Researcher: The target is the small ribosomal subunit protein bS6 from Spirochaeta thermophila: MTSLAISLKMVRQAEKRRKTVRTYELVCVFRSEQELYAQGKQKTVEVLSKHEAQIQKEEDMGERQLAYQIKKQTRGHYYVWVFNAKPEIISKLEHDLKYIPEVLRFLVTRVDTK

The starting binder is a nanobody, numbered sequentially along its chain: EVQLQASGGGFVQPGGSLRLSCAASGSTDSVFAVGWFRQAPGKEREFVSAIRAFGSGRSYYADSVKGRFTISRDNSKNTVYLQMNSLRAEDTATYYCAPIYLGPRGLEYDYWGQGTQVTVSS

A model of the two together, with the target as the first chain:
């Protein structure tokens, strides 16, 4: 009874996801200590690569004051990646980023193409 | 800490244009973005537009204003502008600008400043 309906939904979802490669932006706030910043940045690149995110641009925003203390830090090193990916991988990416100790905060947003 | 001052509101006919200004004083080092919000009488506050406070300055728009409003930043004047074109009656509201911060639960904002009134009426 429900077998065909489930199959049609799965086909449409997969087709939609394949046709909807989107541009995203990842902002990371890393520990500002040089070695920890370098480690955090490398681990983040590995996570992006693991999920087949295609990096389009990256920008080093430097060390900035934090609005709030994060893990007793008052400053952090901001870095931005713009990448293309399927929407289905975003939650997996965010899950992996949560476990990088050198990442103080992160934000993933979808970028309008226009 | 940062202080933001909104200005430039007024009366305009439907289809007309206005440019709002948000002048900043104090340090913007901890600010993620400057955002515009609006509130009409009897309605909840809604997001309008925002621009990133650092780097190349990425812009964000609510669906209701895309294509009609343009946000920009002039770093030499520490001012963010909202150019509002093709104005409609439903754009009538008090407009506020506020700093947006990246907090533990995502983007957080504080807009406890004075707003500027925009009235679109024939």
């Amino acid at each position: 009874m429900t077998s065909l309906a489930i199959s049609l939904k799965m086909v449409r979802q997969a087709e939609k996801r394949r046709k909807t490669v989107r541009t995203y932006e990842l902002v990371c706030v890393f520990r500002s200590e040089q070695e920890l910043y370098a480690q955090g940045k490398q681990k983040t690149v590995e996570v992006l690569s693991k999920h087949e995110a295609q990096i389009q641009k990256e920008e080093d925003m430097g060390e900035r004051q934090l609005a709030y203390q994060i893990k007793k830090q008052t400053r952090g090193h901001y870095y931005v990646w713009v990448f293309n990916a399927k929407p289905e991988i975003i939650s997996k990416l965010e899950h992996d980023l949560k476990y990088i100790p050198e990442v103080l905060r992160f934000l993933v947003t979808r970028v309008d193409t226009k | 800490e940062v202080q933001l001052q909104a200005s430039g509101g007024g009366f305009v006919q439907p289809g007309g244009s206005l440019r709002l200004s948000c002048a900043a004083s104090g340090s913007t080092d901890s600010v993620f973005a400057v955002g515009w919000f609006r509130q009409a009488p009897g309605k909840e506050r809604e997001f309008v537009s925002a621009i990133r406070a650092f780097g190349s300055g990425r812009s964000y728009y609510a669906d209701s204003v895309k294509g009609r409003f343009t946000i920009s930043r002039d770093n030499s004047k520490n001012t963010v502008y909202l150019q509002m074109n093709s104005l409609r009656a439903e754009d009538t509201a008090t407009y506020y600008c506020a700093p947006i911060y990246l907090g533990p639960r995502g983007l957080e904002y504080d807009y406890w400043g004075q707003g500027t009134q925009v009235t679109v009426s024939s």

Where does it sit?

Modeller: On a face formed by the target's strands, including V27, M61, Y78 and L107, with the charged E25 and R64 nearby and a loop running through L66, A67 and Y68. Every structure and outcome here is predicted, and none is measured.

Researcher: What about S30W in CDR1? The serine rests against target Q65, L66 and A67.

Modeller: The modelled interface improves, making this the best design so far. Tryptophan meets the same residues, and its broad ring probably covers them more fully. Binder Y101 also reaches target Y68, though two CDR1 backbone hydrogen bonds to target R64 disappear.

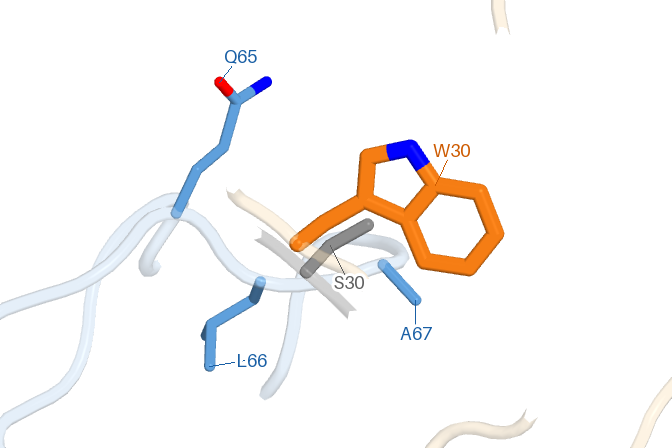
S30W beside target Q65, L66 and A67, with the old side chain gray, the new one orange and target residues blue. Only one of the repeated predictions is pictured each time, with dashes for its possible hydrogen bonds; only those that persist from model to model count as bonds in the text.

Researcher: And R52A in CDR2, where the arginine forms a salt bridge with target E25?

Modeller: The modelled interface deteriorates sharply, and no reliable placement emerges. Alanine probably offers too little to make up for the lost charge pair. R52 stays.

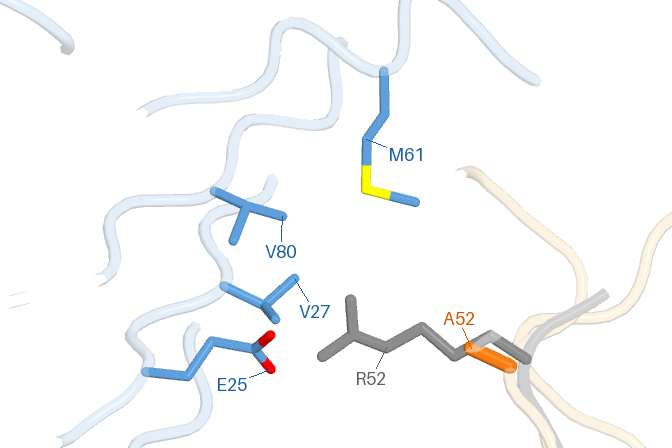
R52A overlaid on the earlier pose, near target E25, V27, M61 and V80.

Researcher: The next mutant has I100L and L102I in CDR3. I100 has no consistent partner, while L102 lies against target R105 and L107.

Modeller: Together they improve the modelled interface, and both carry forward. L100 meets target I6, and I102 adds target V27 and F106 to the old contacts. The different branching may suit these nonpolar surfaces, but neither substitution can take the credit alone.

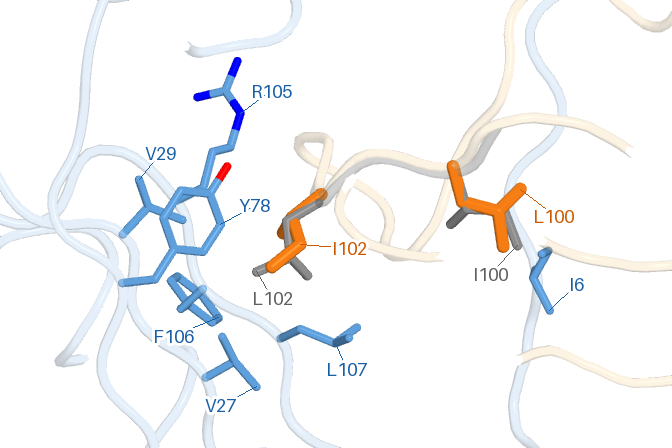
L102I and I100L near target I6, V27, R105, F106 and L107, with the old binder overlaid on the new pose.

Researcher: How about F54D in CDR2, with L107D and Y111R in CDR3? F54 covers target M61, R64 and Y78. Binder L107 touches the target's own L107 and shares a backbone hydrogen bond with its I6. Y111 has no lasting contact.

Modeller: There is a large deterioration in the modelled interface, with no convincing pose, so the mutant is dropped. Putting two carboxylates against largely nonpolar surface is a plausible cause, since they would have to shed their water.

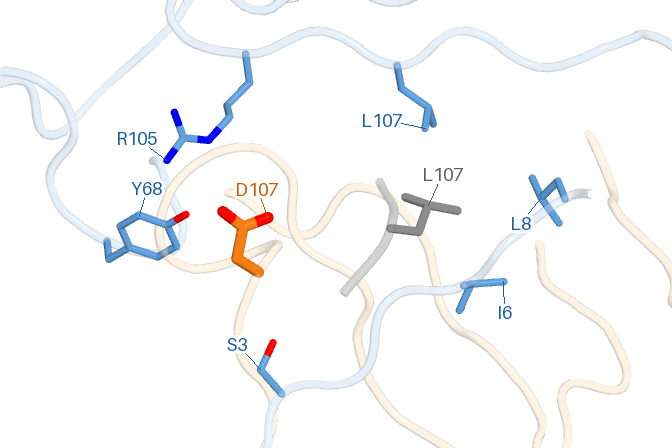
L107D overlaid on the earlier pose, near target I6, R105 and L107.

Researcher: What if F54L, at that same patch, is paired with Y109W in CDR3? Y109 touches target L4, and their backbones are hydrogen-bonded.

Modeller: The modelled interface deteriorates, and neither is kept. W109 contacts target S3, L4 and I6, but L54 misses target Y78, and binder S56 loses a hydrogen bond to target E59. Leucine may cover less than the ring, although the tryptophan could also be responsible.

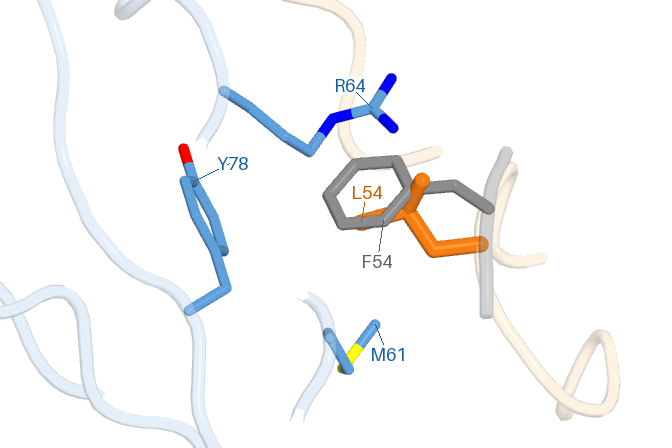
F54L beside target M61, R64 and Y78.

Researcher: Take P104L with R105D in CDR3. The proline leans on target R105, and the binder's arginine only grazes target A5.

Modeller: The modelled interface is essentially unchanged, so the best design so far stands. Both new residues keep the old contacts. Binder position 105 is probably too peripheral for its charge to matter much.

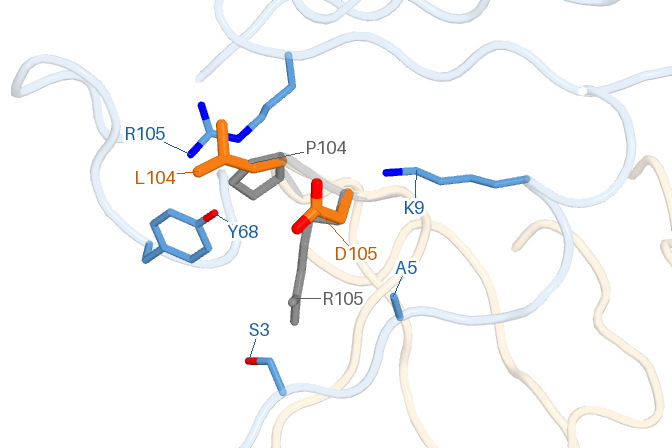
P104L and R105D near target A5, Y68 and R105.

Researcher: What happens with R52T, A53I and R58L in CDR2? Both arginines form salt bridges with target E25. R58 also touches target V111 and hydrogen-bonds to T109 and the R110 backbone. A53 has no regular partner.

Modeller: This mutant improves the modelled interface and becomes the best design so far. T52 rests on target M61, L58 fits against target E25, M61 and V80, and I53 just brushes target R64. Binder Y60 now hydrogen-bonds to E25, while binder D29 loses its salt bridges. Nonpolar packing, with a new polar partner for E25, seems to compensate for the arginines, though the three effects cannot be separated.

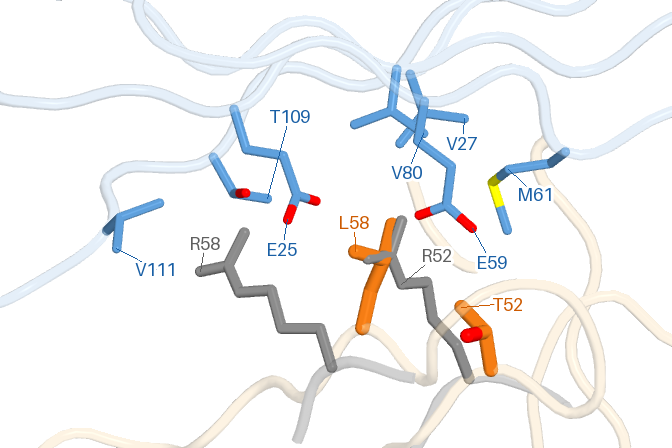
R58L and R52T near target E25, M61, V80 and T109.

Researcher: And T52Y with G103Y and P104Y? T52 touches target M61. In CDR3, G103 skims target Y68, R105 and F106, and P104 meets target R105.

Modeller: The modelled interface deteriorates badly, leaving no dependable pose. Three large rings may crowd the site, and losing glycine and proline could reshape CDR3. None is kept.

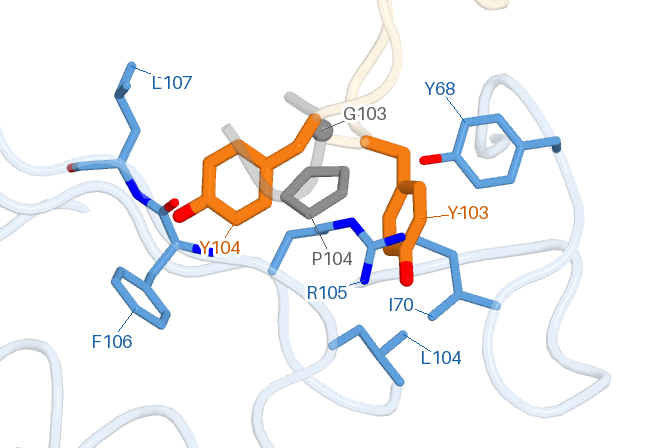
G103Y and P104Y overlaid on the earlier pose, near target Y68, R105 and F106.

Researcher: What does T52L do alone, given the threonine's contact with target M61?

Modeller: It causes a steep deterioration of the modelled interface, so threonine stays. Leucine leaves M61 and hardly reaches target E25, and binder S56 loses both hydrogen bonds to target E59. The larger side chain probably displaces CDR2.

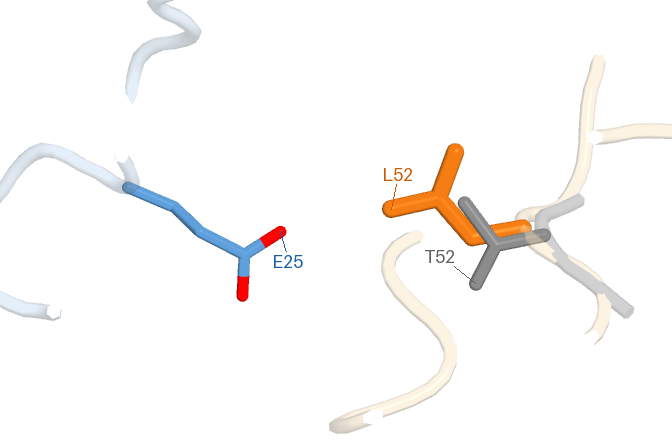
T52L near target E25, with the old binder overlaid on the new pose.

Researcher: Consider W30L, S56Y and P104Q. W30 now lies on target Q65 and A67, S56 in CDR2 hydrogen-bonds twice to target E59, and P104 touches target R105.

Modeller: The modelled interface deteriorates severely, and the binder finds no clear placement. Removing both the tryptophan ring and the serine's well-placed hydroxyl may weaken two separate anchors. All three are discarded.

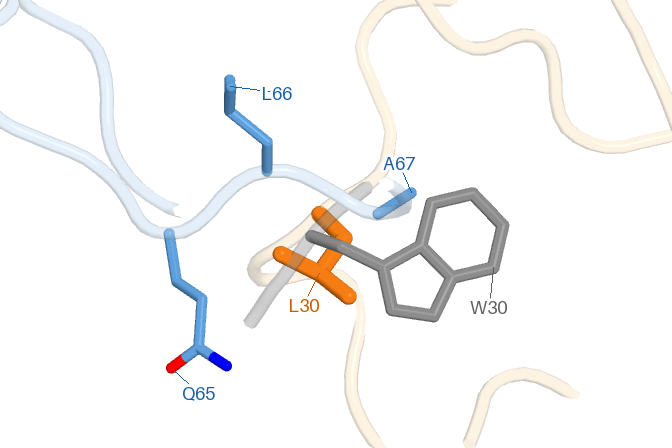
W30L beside target Q65, L66 and A67.

Researcher: And W30M by itself, at that contact with target Q65 and A67?

Modeller: Here the modelled interface deteriorates greatly, again without a trustworthy pose, so W30 remains. Being hydrophobic appears insufficient, and a flat, rigid ring may suit this surface better than a flexible chain.

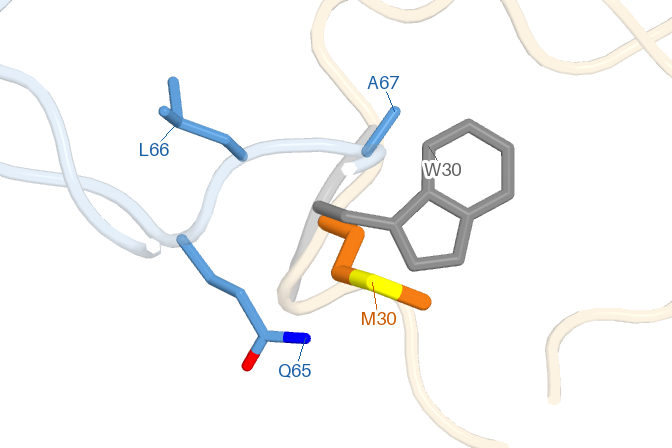
W30M overlaid on the earlier pose, beside target Q65, L66 and A67.

Researcher: What about L58P? The leucine sits against target E25, M61 and V80.

Modeller: The modelled interface deteriorates, and leucine is retained. Proline touches only E25. It is probably too short to reach the nonpolar pair, and may also strain the backbone.

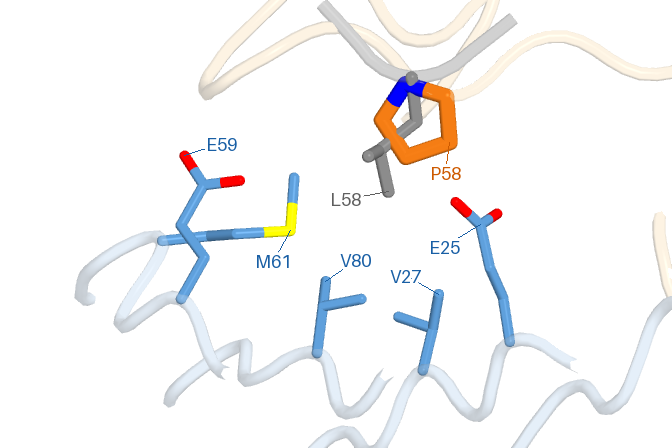
L58P near target E25, M61 and V80.

Researcher: How do F32S in CDR1 and G106K in CDR3 fare? F32 contacts target V27 and Y78, and G106 has only a glancing contact with target L107.

Modeller: The deterioration of the modelled interface is large, with no credible pose, and both are dropped. Serine would uncover a hydrophobic patch, while lysine brings bulk and charge near a leucine. Either could be responsible.

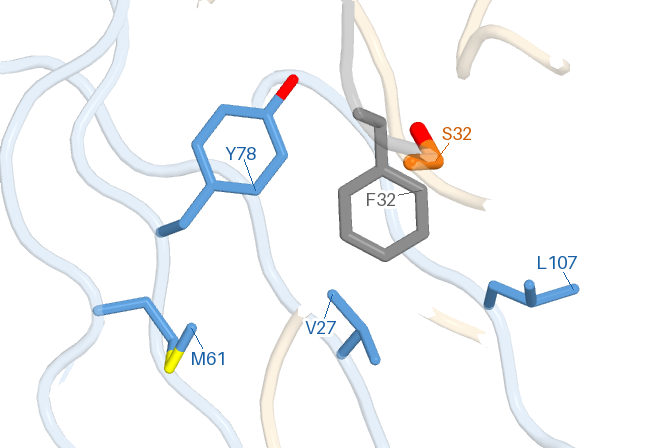
F32S near target V27, M61, Y78 and L107.

Researcher: Then D29N in CDR1, where the aspartate touches target Q65?

Modeller: The modelled interface holds about steady, and D29 stays. Asparagine makes the same contact. With the aspartate's salt bridges already gone, its charge probably contributes little.

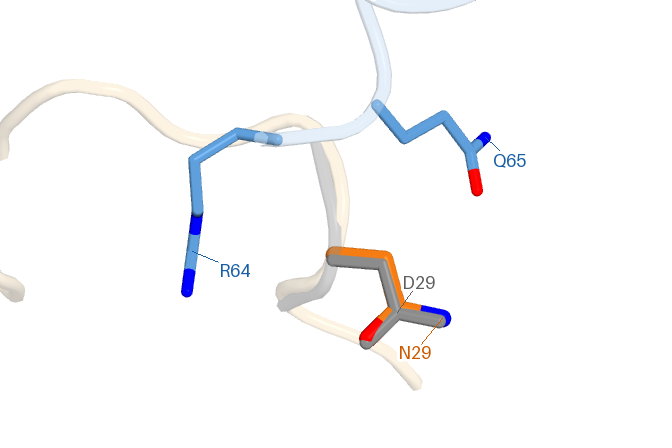
D29N beside target R64 and Q65.

Researcher: Suppose W30S comes with V31I and P104A. W30 covers target Q65 and A67, its neighbour V31 scarcely meets target R64, and P104 rests on target R105.

Modeller: That deteriorates the modelled interface, so the best design so far is unchanged. S30 keeps both partners and I31 gains a backbone hydrogen bond to R64, but A104 only grazes R105, and binder Y101 leaves target Y68. This fits the earlier advantage of tryptophan over serine, without isolating it.

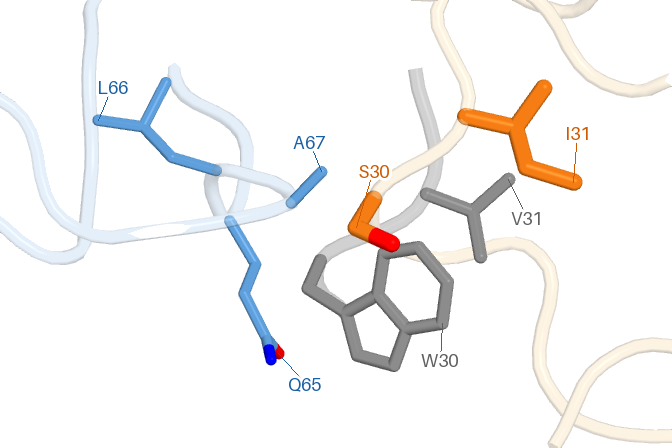
W30S and V31I near target Q65, L66 and A67.

Researcher: And V31I with T52Y and L58N? V31 brushes target R64, T52 meets target M61, and L58 touches target E25, M61 and V80.

Modeller: The modelled interface deteriorates steeply, and nothing carries forward. I31 has no stable contact. Y52 hydrogen-bonds to target T109 and N58 to E25, but both leave M61, and binder S56 switches from target E59 to E25. The new polar contacts apparently cannot replace the earlier fit.

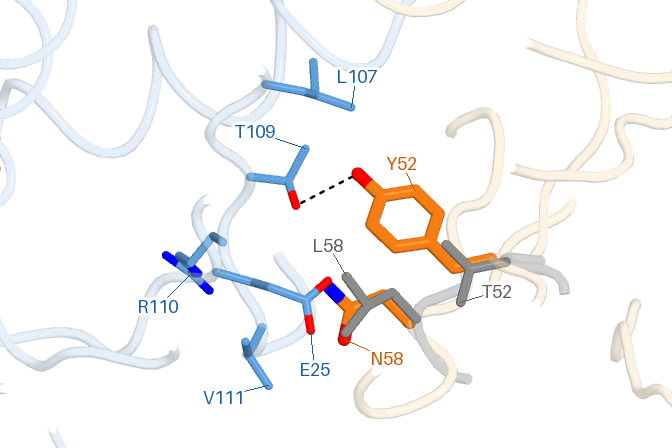
L58N and T52Y near target E25 and T109, with the old binder overlaid on the new pose.

Researcher: What about binder L107F, where the leucine meets the target's L107?

Modeller: A major deterioration of the modelled interface follows, so leucine stays. The ring keeps that contact and adds target F106, yet binder W30 loses target Q65 and binder L58 loses target M61. The extra bulk may shift the whole binder.

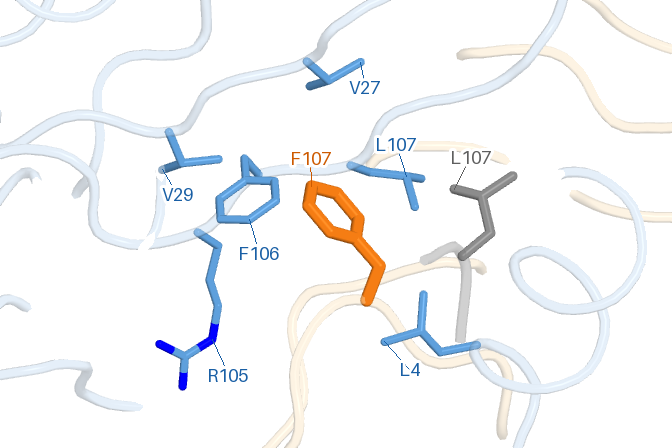
Binder L107F near target F106 and L107, with the old binder overlaid on the new pose.

Researcher: And G103L? The glycine lies lightly against target Y68, R105 and F106.

Modeller: The modelled interface deteriorates drastically, with no reliable pose. Those faint contacts explain little, but there may be no room for leucine, or the loop may need glycine's flexibility.

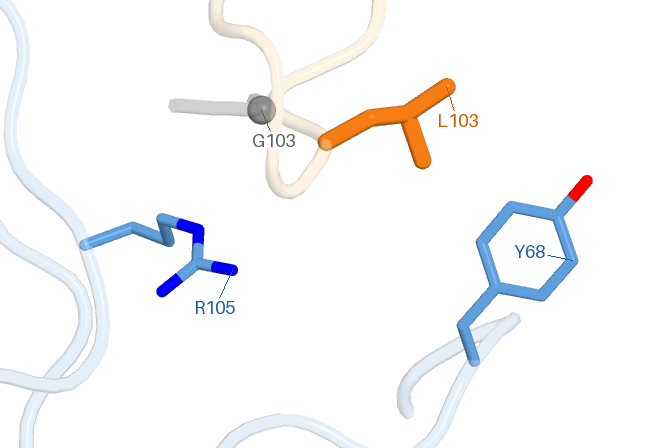
G103L near target Y68 and R105.

Researcher: Which design is best overall?

Modeller: The one carrying S30W, R52T, A53I, R58L, I100L and L102I. Its modelled interface is confidently predicted and greatly improved over the start: EVQLQASGGGFVQPGGSLRLSCAASGSTDWVFAVGWFRQAPGKEREFVSAITIFGSGLSYYADSVKGRFTISRDNSKNTVYLQMNSLRAEDTATYYCAPLYIGPRGLEYDYWGQGTQVTVSS

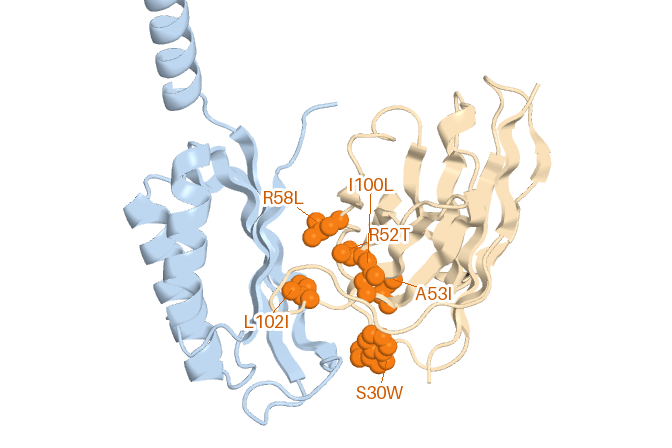
The whole final complex, with the target pale blue, the binder pale orange and side chains that differ from the start as orange spheres.

Researcher: What does this target want from a binder?

Modeller: The predictions favor closely fitted, mostly nonpolar packing. Tryptophan at binder position 30 suits target Q65 and A67. Phenylalanines at 32 and 54 cover the area around target V27, M61 and Y78, although they were changed only alongside other residues. In CDR2, compact T52 and aliphatic L58 share target M61, while binder S56 and Y60 supply hydrogen bonds to target E59 and E25. In CDR3, I102 and L107 meet the target's L107, and position 103 does best as glycine. Binder positions 29 and 105 look more tolerant.

The predictions disfavor swapping W30 for a non-aromatic residue, shortening L58, and enlarging T52, G103 or binder L107. Charges against the hydrophobic patches also look risky, and an added contact is unlikely to help if it displaces the existing ones.